# Side-chain swaps at the interface of a nanobody with YdgT

The target was YdgT, a transcription modulator from Salmonella paratyphi A. The modelled site lay mainly on its helices and combined hydrophobic side chains with charged ones. Every structure and every effect on binding described here was computed rather than measured.

Target sequence: MTVQDYLLKFRKISSLESLEKLFDHLNYTLTDDMDIVNMYRAADHRRAELVSGGRLFDVGQVPQSVWRYVQ

Starting nanobody (VHH) sequence: EVQLVESGGGVVQPGGSLRLSCAASGFTFSTIYMYWYRQAAGIERELIASIFVRDRTYYVDSVKGRFTISRDNSENTMYLQMNSLRAEDTGLYYCARDKSQGYATSAGDFYWGQGTLVTVSS

Predicted complex (target, then binder):
Amino acid sequence: MTVQDYLLKFRKISSLESLEKLFDHLNYTLTDDMDIVNMYRAADHRRAELVSGGRLFDVGQVPQSVWRYVQ
Amino acid sequence: EVQLVESGGGVVQPGGSLRLSCAASGFTFSTIYMYWYRQAAGIERELIASIFVRDRTYYVDSVKGRFTISRDNSENTMYLQMNSLRAEDTGLYYCARDKSQGYATSAGDFYWGQGTLVTVSS
Repeated sequence: MTVQDYLLKFRKISSLESLEKLFDHLNYTLTDDMDIVNMYRAADHRRAELVSGGRLFDVGQVPQSVWRYVQ
Repeated sequence: EVQLVESGGGVVQPGGSLRLSCAASGFTFSTIYMYWYRQAAGIERELIASIFVRDRTYYVDSVKGRFTISRDNSENTMYLQMNSLRAEDTGLYYCARDKSQGYATSAGDFYWGQGTLVTVSS
């Protein structure tokens, strides 16, 4: 699955707490290295959206200044 | 311009250790996803390890527990500490980064280094 595919899954979630539960579940269940890396990328992207008040960014378009607020 | 330069490769006996470095220039290091790949003769490049935002890490099973990825943002350098090396670890080791800030969608979306050769032989 692509980064965009995982991002759409994470976009069904509106809190960081629920995101981390889904992230932990996927991290446990996925077995393909590229699926896992793409899932990690999408999770960080969604973390960036949630710390920006839920603002949506296209893949590759998270402003550099937002990344400093992602934990 | 983005540049990545690997160093630290060499010849080492099985069970030995090496520390690879990836010197980076042309970008802000701490907000970028970075990767180590390796390539054995006749095989496509394979992912080894990744480092993400806040230094969250991922390792493929074949190196987990033996290799450690890290970075030093003040030196703009990423590292791969390789312990308990095996003959099958022989190959050309590349560092890479996403061309987009944190968003490679395919291998064509990476900046690549030139590679550093690691040979594990008795």

Numbering was sequential along each chain, without an antibody scheme. Target residues are marked as such, and all others belong to the binder. Each step was made from, and compared with, the best design so far, called the parent.

In the starting model, CDR2 set F52 against target V37, Y40 and R41, and V53 against target D44, W67 and V70. Target R41 also formed a salt bridge with D98 and hydrogen bonds with Y35 and the A104 backbone.

## Tyrosines in CDR3 and CDR2

Step 1, Y103I, was predicted to be harmless but no improvement, and the parent was kept. Isoleucine preserved the contact with target V59 and added target Q4, while the A104 backbone lost its bond to target R41. An aliphatic side chain apparently served as well here as a ring.

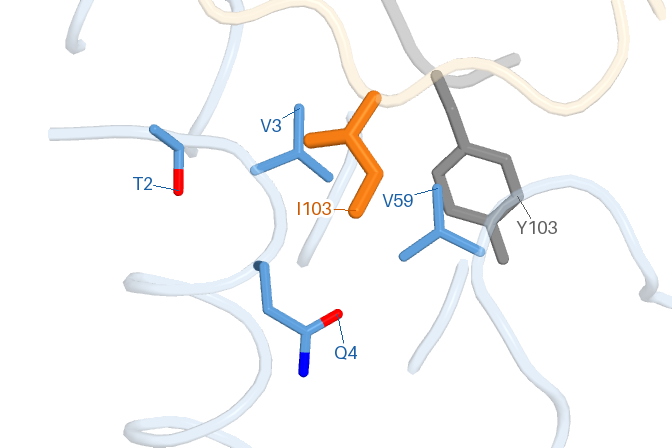
Y103I near target V3, Q4 and V59, with the old binder laid onto the new pose, the old side chain gray, the new one orange and target residues blue. Each close-up shows one of several predicted models, with close polar atoms joined by dashes; the description keeps to bonds found in a majority of the models.

In step 2, Y58F+Y103I ranked about level with the parent and was not retained. Phenylalanine gave up the tyrosine's hydrogen bond to target D33 but stayed against target D33, I36 and Y40 and added target V37. I103 met target V3 and V59. The hydroxyl at position 58 therefore seemed dispensable.

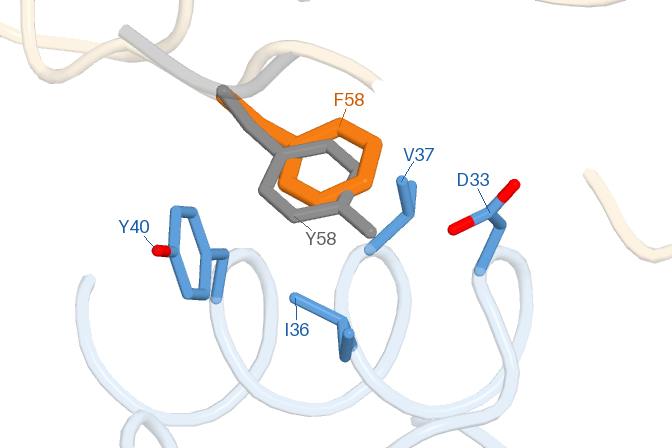
Y58F beside target D33, I36, V37 and Y40.

## The patch around target W67 and its flanks

Step 3, V53M+Y58S, gave a poorer predicted binder. The variant could not be placed reliably on the target, so its contacts were unknown. Serine removed the ring that had covered target I36 and Y40, and methionine lengthened the side chain facing target W67; either could have been responsible.

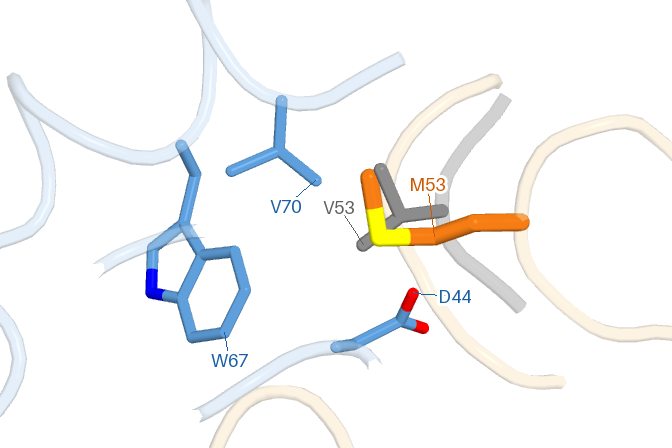
V53M with target D44, W67 and V70.

Step 4, V53L+S100E, ranked far better and became the parent. Leucine met the same target residues as valine, D44, W67 and V70, and its extra carbon may have filled the space between them more completely. Serine 100 had lacked a stable partner, whereas glutamate grazed target G60 and Q61. T31 gained a hydrogen bond to target Q64, and R56 reached target F23 while losing its salt bridge to target D44. This step alone could not divide the credit.

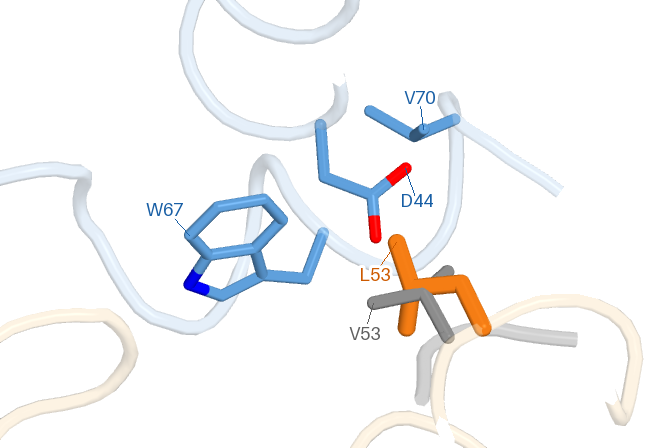
V53L among target D44, W67 and V70.

In step 5, T31N+L53R was predicted to be very harmful. Asparagine kept the bond to target Q64 but lost target R68. Arginine bonded to the backbone of target W67, yet left target D44 and V70, and the nanobody shifted on the site. A long, charged side chain probably fitted badly where leucine had sat, although it was not tested alone.

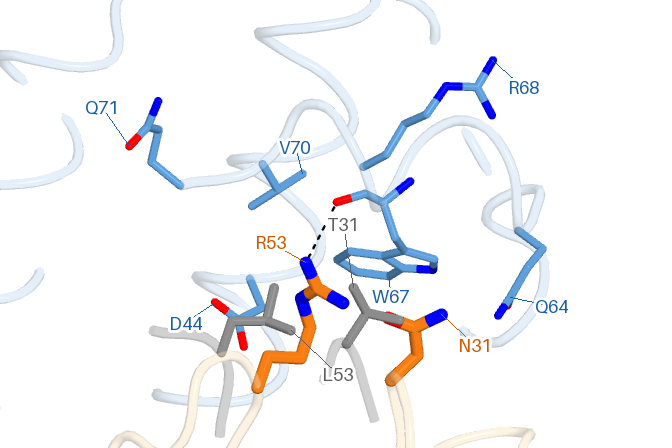
T31N+L53R with target D44, Q64, W67, R68 and V70.

The T31W+R54E variant of step 6 ranked worse. Tryptophan still lay against target W67 and R68 but lacked the threonine's hydrogen bond to target Q64. Glutamate stayed beside target Q71 and removed a positive charge from the vicinity of target R47. Any electrostatic relief was apparently outweighed, perhaps by the loss of that bond and of another between Y33 and target D44.

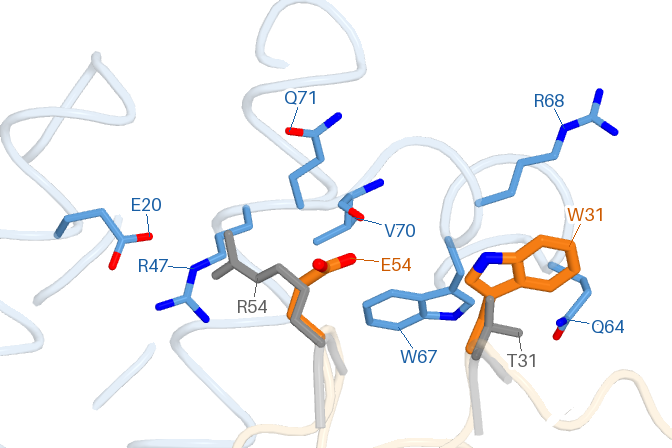
T31W+R54E with target R47, Q64, W67, R68 and Q71.

Step 7 combined Y58H+Q101M and produced a far poorer predicted binder. Histidine retained the hydrogen bond to target D33 and contact with target I36 and Y40, but no longer reached target V37. Methionine rested against target W67 as glutamine had. Elsewhere, T31 left target R68 and Y103 left target V59. These modest changes did not explain so large a decline.

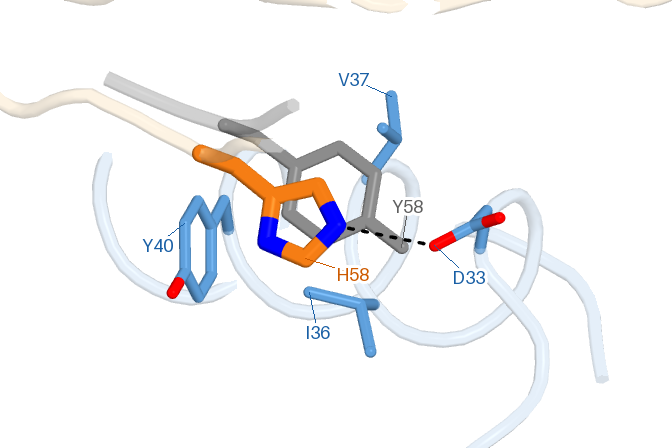
Y58H alongside target D33, I36, V37 and Y40.

Step 8, L53V+Q101G, was predicted to be harmful. Valine kept the leucine's partners and added a backbone hydrogen bond to target D44. Glycine gave up the glutamine's contact with target W67 and only brushed target G60, while T31 also lost target W67. Thinner coverage of this tryptophan was a plausible cause, to which both shortened side chains could have contributed.

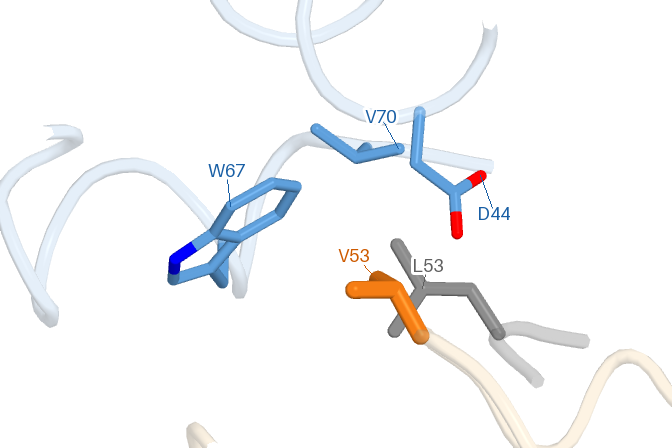
L53V facing target D44, W67 and V70.

In step 9, the single swap L53F ranked far worse. The ring still touched target D44, W67 and V70, but T31 lost target W67 and R68, and Y58 lost target V37. New polar contacts from R54, R56 and G102 did not compensate. Phenylalanine was probably too bulky or rigid for the space, suggesting that hydrophobicity alone was insufficient at position 53.

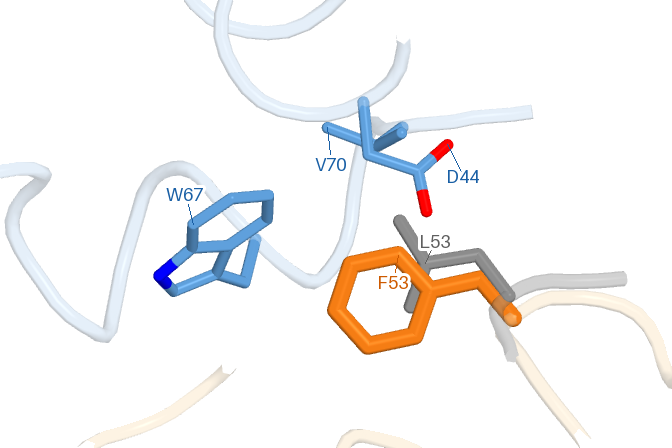
L53F among target D44, W67 and V70.

## The target loop at G60 and the helix bearing Y40

E100N, in step 10, made a poorer predicted binder. Glutamate had skimmed target G60 and Q61, and asparagine skimmed only the former. T31 lost its bond to target Q64, and Y58 lost target V37 and Y40. The result indicated a preference for glutamate over this shorter, neutral residue, but the faint local contacts did not reveal why.

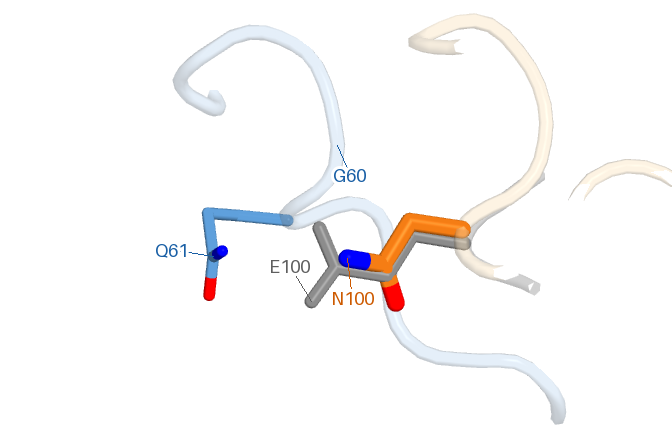
E100N near target G60 and Q61.

Step 11, Y33D+Y58H, ranked about the same, leaving the parent in place. Y33 had contacted target R41 and hydrogen-bonded to target D44; the binder's new aspartate did neither and brought a negative charge near target D44. H58 kept the bond to target D33 and contact with target I36. The contacts did not explain this tolerance, and the two swaps may have offset each other.

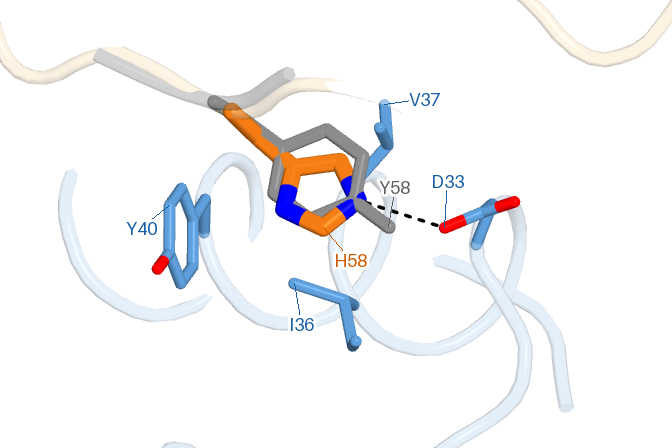
Y58H with target D33, I36, V37 and Y40.

In step 12, Y35E+R56M was predicted to be strongly harmful. Glutamate replaced the tyrosine's hydrogen bond to target R41 with a salt bridge. Methionine stayed against target F23 and Y40 and removed a like charge near target R47. Although both changes looked electrostatically reasonable, Y33 lost its bond to target D44 and L53 lost target V70. With D98 already paired to target R41, a second carboxylate may have added little to repay the cost of shedding its water.

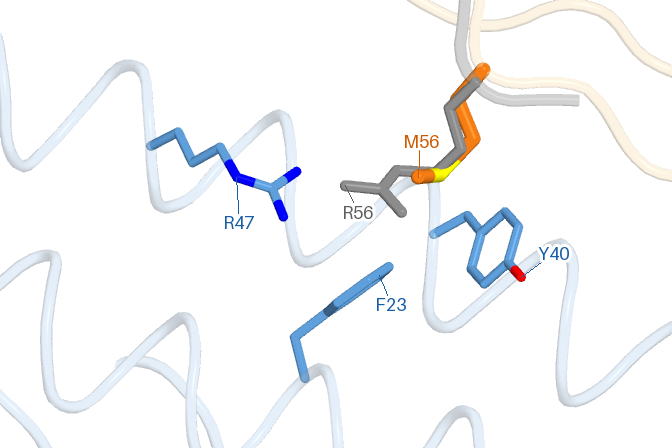
R56M beside target F23, Y40 and R47.

Step 13, F52V, ranked far worse. Phenylalanine had lain across target V37 and Y40, and with valine no dependable binding arrangement emerged. As this was the only swap, the large ring appeared to be an anchor on the helix that a small, branched side chain could not replace.

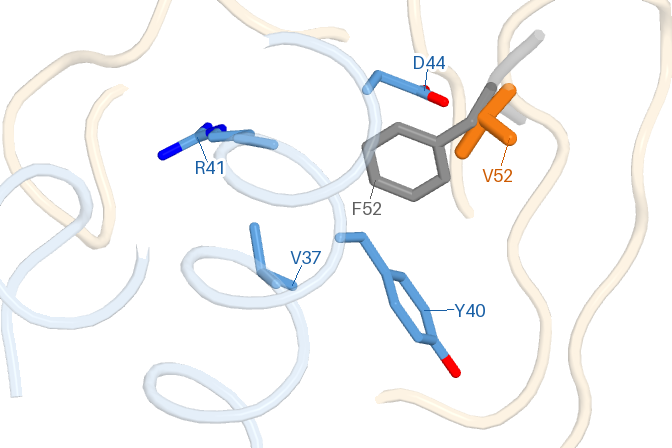
F52V with target V37, Y40, R41 and D44.

Step 14, I32A+Y58H, gave a slightly better predicted binder, and both swaps were carried forward. Alanine lost the isoleucine's marginal contact with target Q64, which T28 now touched. Histidine bonded to target D33 and lay against target I36 and V37. The small gain could not be assigned to either swap. However, Y58H had now been tolerated in two pairings, which cast suspicion on Q101M in step 7.

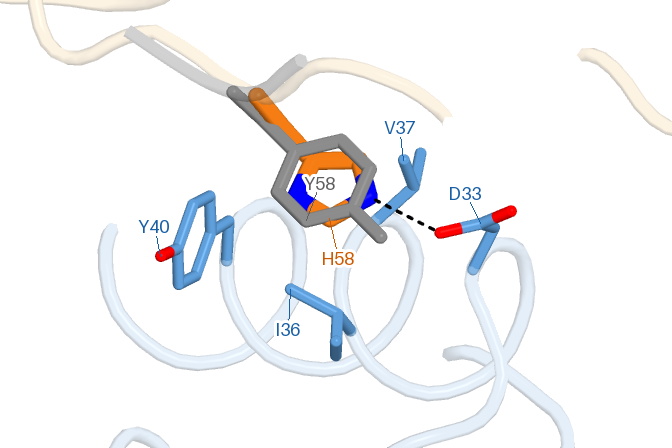
Y58H next to target D33, I36, V37 and Y40.

## CDR2 and CDR3 along the target's C-terminal region

The L53I+Q101I pair in step 15 ranked far worse. I53 retained the leucine's partners, whereas I101 left target W67 and only just reached target V59. Y33 and Y35 lost their hydrogen bonds to target D44 and R41, respectively. Isoleucine branches close to the backbone, which may have disturbed the fit of either loop.

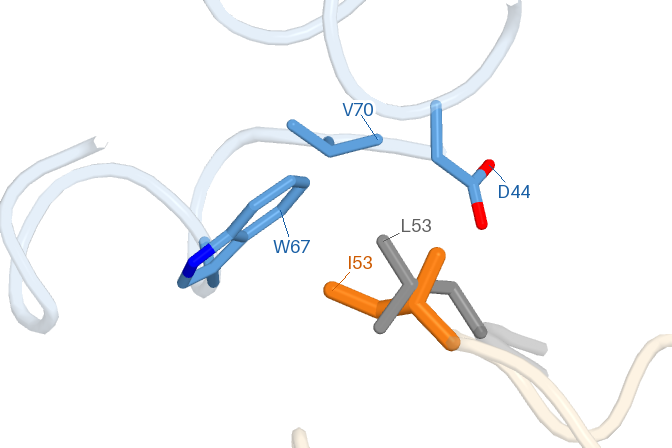
L53I among target D44, W67 and V70.

Step 16, R97S+E100Q, yielded a much poorer predicted binder. Serine lost the arginine's glancing contact with target Q64, while glutamine brushed target G60 and Q61 as glutamate had. In CDR1, T28 left target Q64, and T31 lost its bond to that residue and its contact with target W67. The two charged residues may have acted indirectly by positioning the loops. As in step 10, an amide at position 100 accompanied a decline.

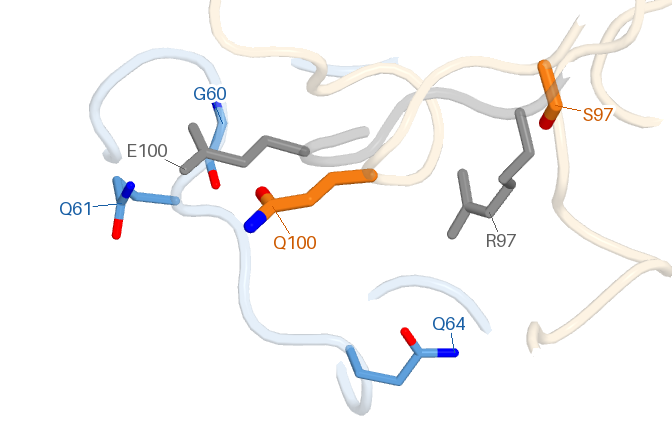
R97S+E100Q near target G60, Q61 and Q64.

In step 17, L53N+R56W was predicted to be very harmful. The complex was too uncertain for contacts to be read. Asparagine put a polar group where leucine had met target W67 and V70, and tryptophan put a rigid ring where arginine had run along target F23 and Y40. Either might have spoiled the fit.

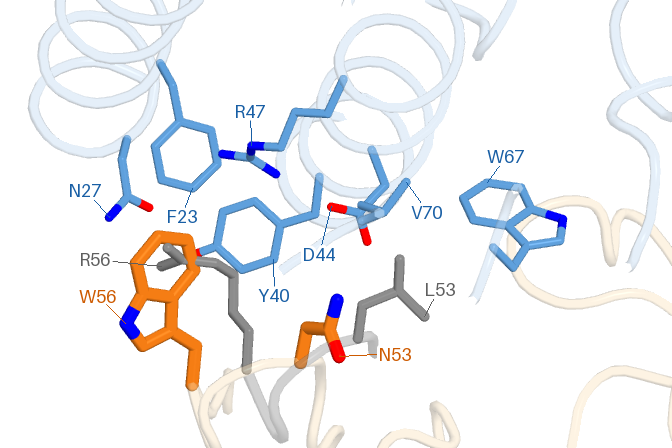
L53N+R56W with target F23, Y40, D44, R47, W67 and V70.

## Around target R41, D44 and Q71

Step 18, Y33H+F110Y, produced a far better predicted binder, which became the parent. Histidine preserved the tyrosine's contacts with target R41 and D44, including the hydrogen bond to the latter. F110 had scarcely reached target R41, but tyrosine formed a hydrogen bond with it, presumably through the added hydroxyl. Y35 also settled against target R41, and the L53 backbone bonded to target D44. A fuller polar network was a likely explanation, although neither swap was tested separately.

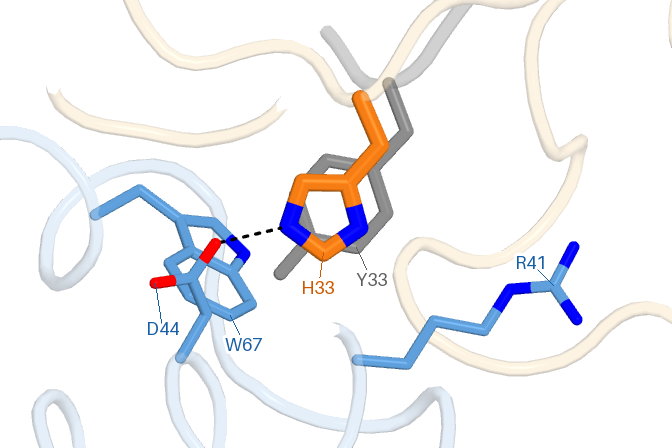
Y33H beside target R41, D44 and W67.

In step 19, R54G was predicted to be helpful and was retained. Arginine had lain against target Q71 and bonded to its backbone, whereas glycine hardly touched it. R56 took over that backbone bond, formed a salt bridge with target E20 and came against target R47. Removing the side chain probably gave R56 room or let the loop bend more freely, neither of which the glutamate of step 6 would have offered to the same degree.

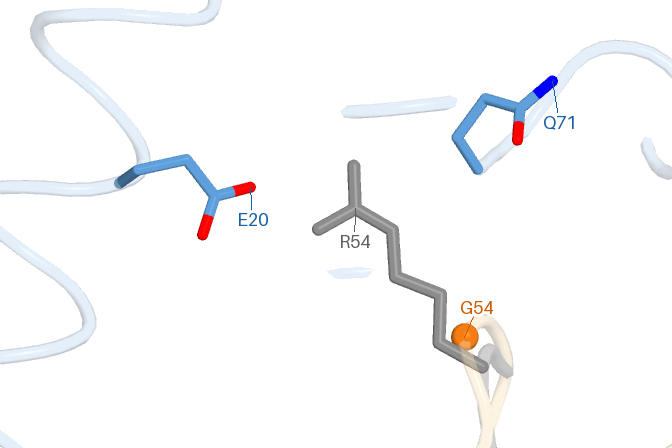
R54G with target E20 and Q71.

## The interface as a whole

The best design carried I32A+Y33H+V53L+R54G+Y58H+S100E+F110Y. It ranked far better than the start, and its interface was predicted with confidence.

Final sequence: EVQLVESGGGVVQPGGSLRLSCAASGFTFSTAHMYWYRQAAGIERELIASIFLGDRTHYVDSVKGRFTISRDNSENTMYLQMNSLRAEDTGLYYCARDKEQGYATSAGDYYWGQGTLVTVSS

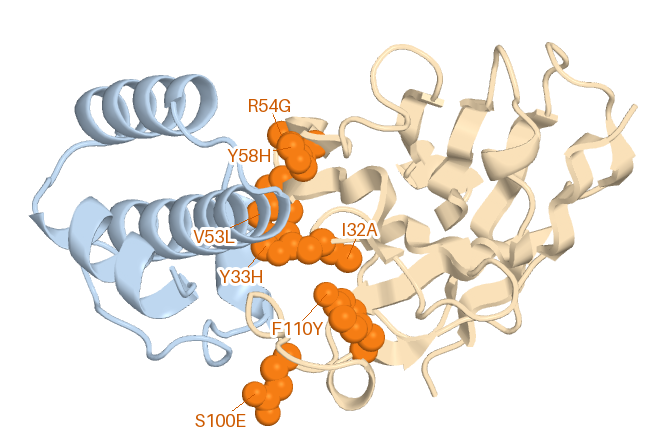
The whole final complex, with the target pale blue, the binder pale orange and side chains that differ from the start as orange spheres.

The predictions favored two hydrophobic anchors in CDR2: a large ring at position 52 over target V37 and Y40, and leucine at position 53 between target D44, W67 and V70. Beside these, they favored a polar network in which Y35, D98, Y110 and the A104 backbone engaged target R41, while H33 and the L53 backbone bonded to target D44. T31 and Q101 flanked target W67, and glutamate at position 100 and glycine at position 54 were each supported by a single swap. Position 58 accepted tyrosine, phenylalanine or histidine, and position 103 accepted tyrosine or isoleucine.

The clearest predicted liabilities were shrinking F52 to valine, enlarging L53 to phenylalanine and exchanging E100 for asparagine. Paired swaps argued less directly against polar or charged residues at position 53 and against replacing T31, Y35, R56, R97 or Q101. Overall, the predictions favored closely fitted hydrophobic side chains with hydrogen bonds around target R41 and D44, and an added salt bridge was not enough when the neighboring fit was disturbed.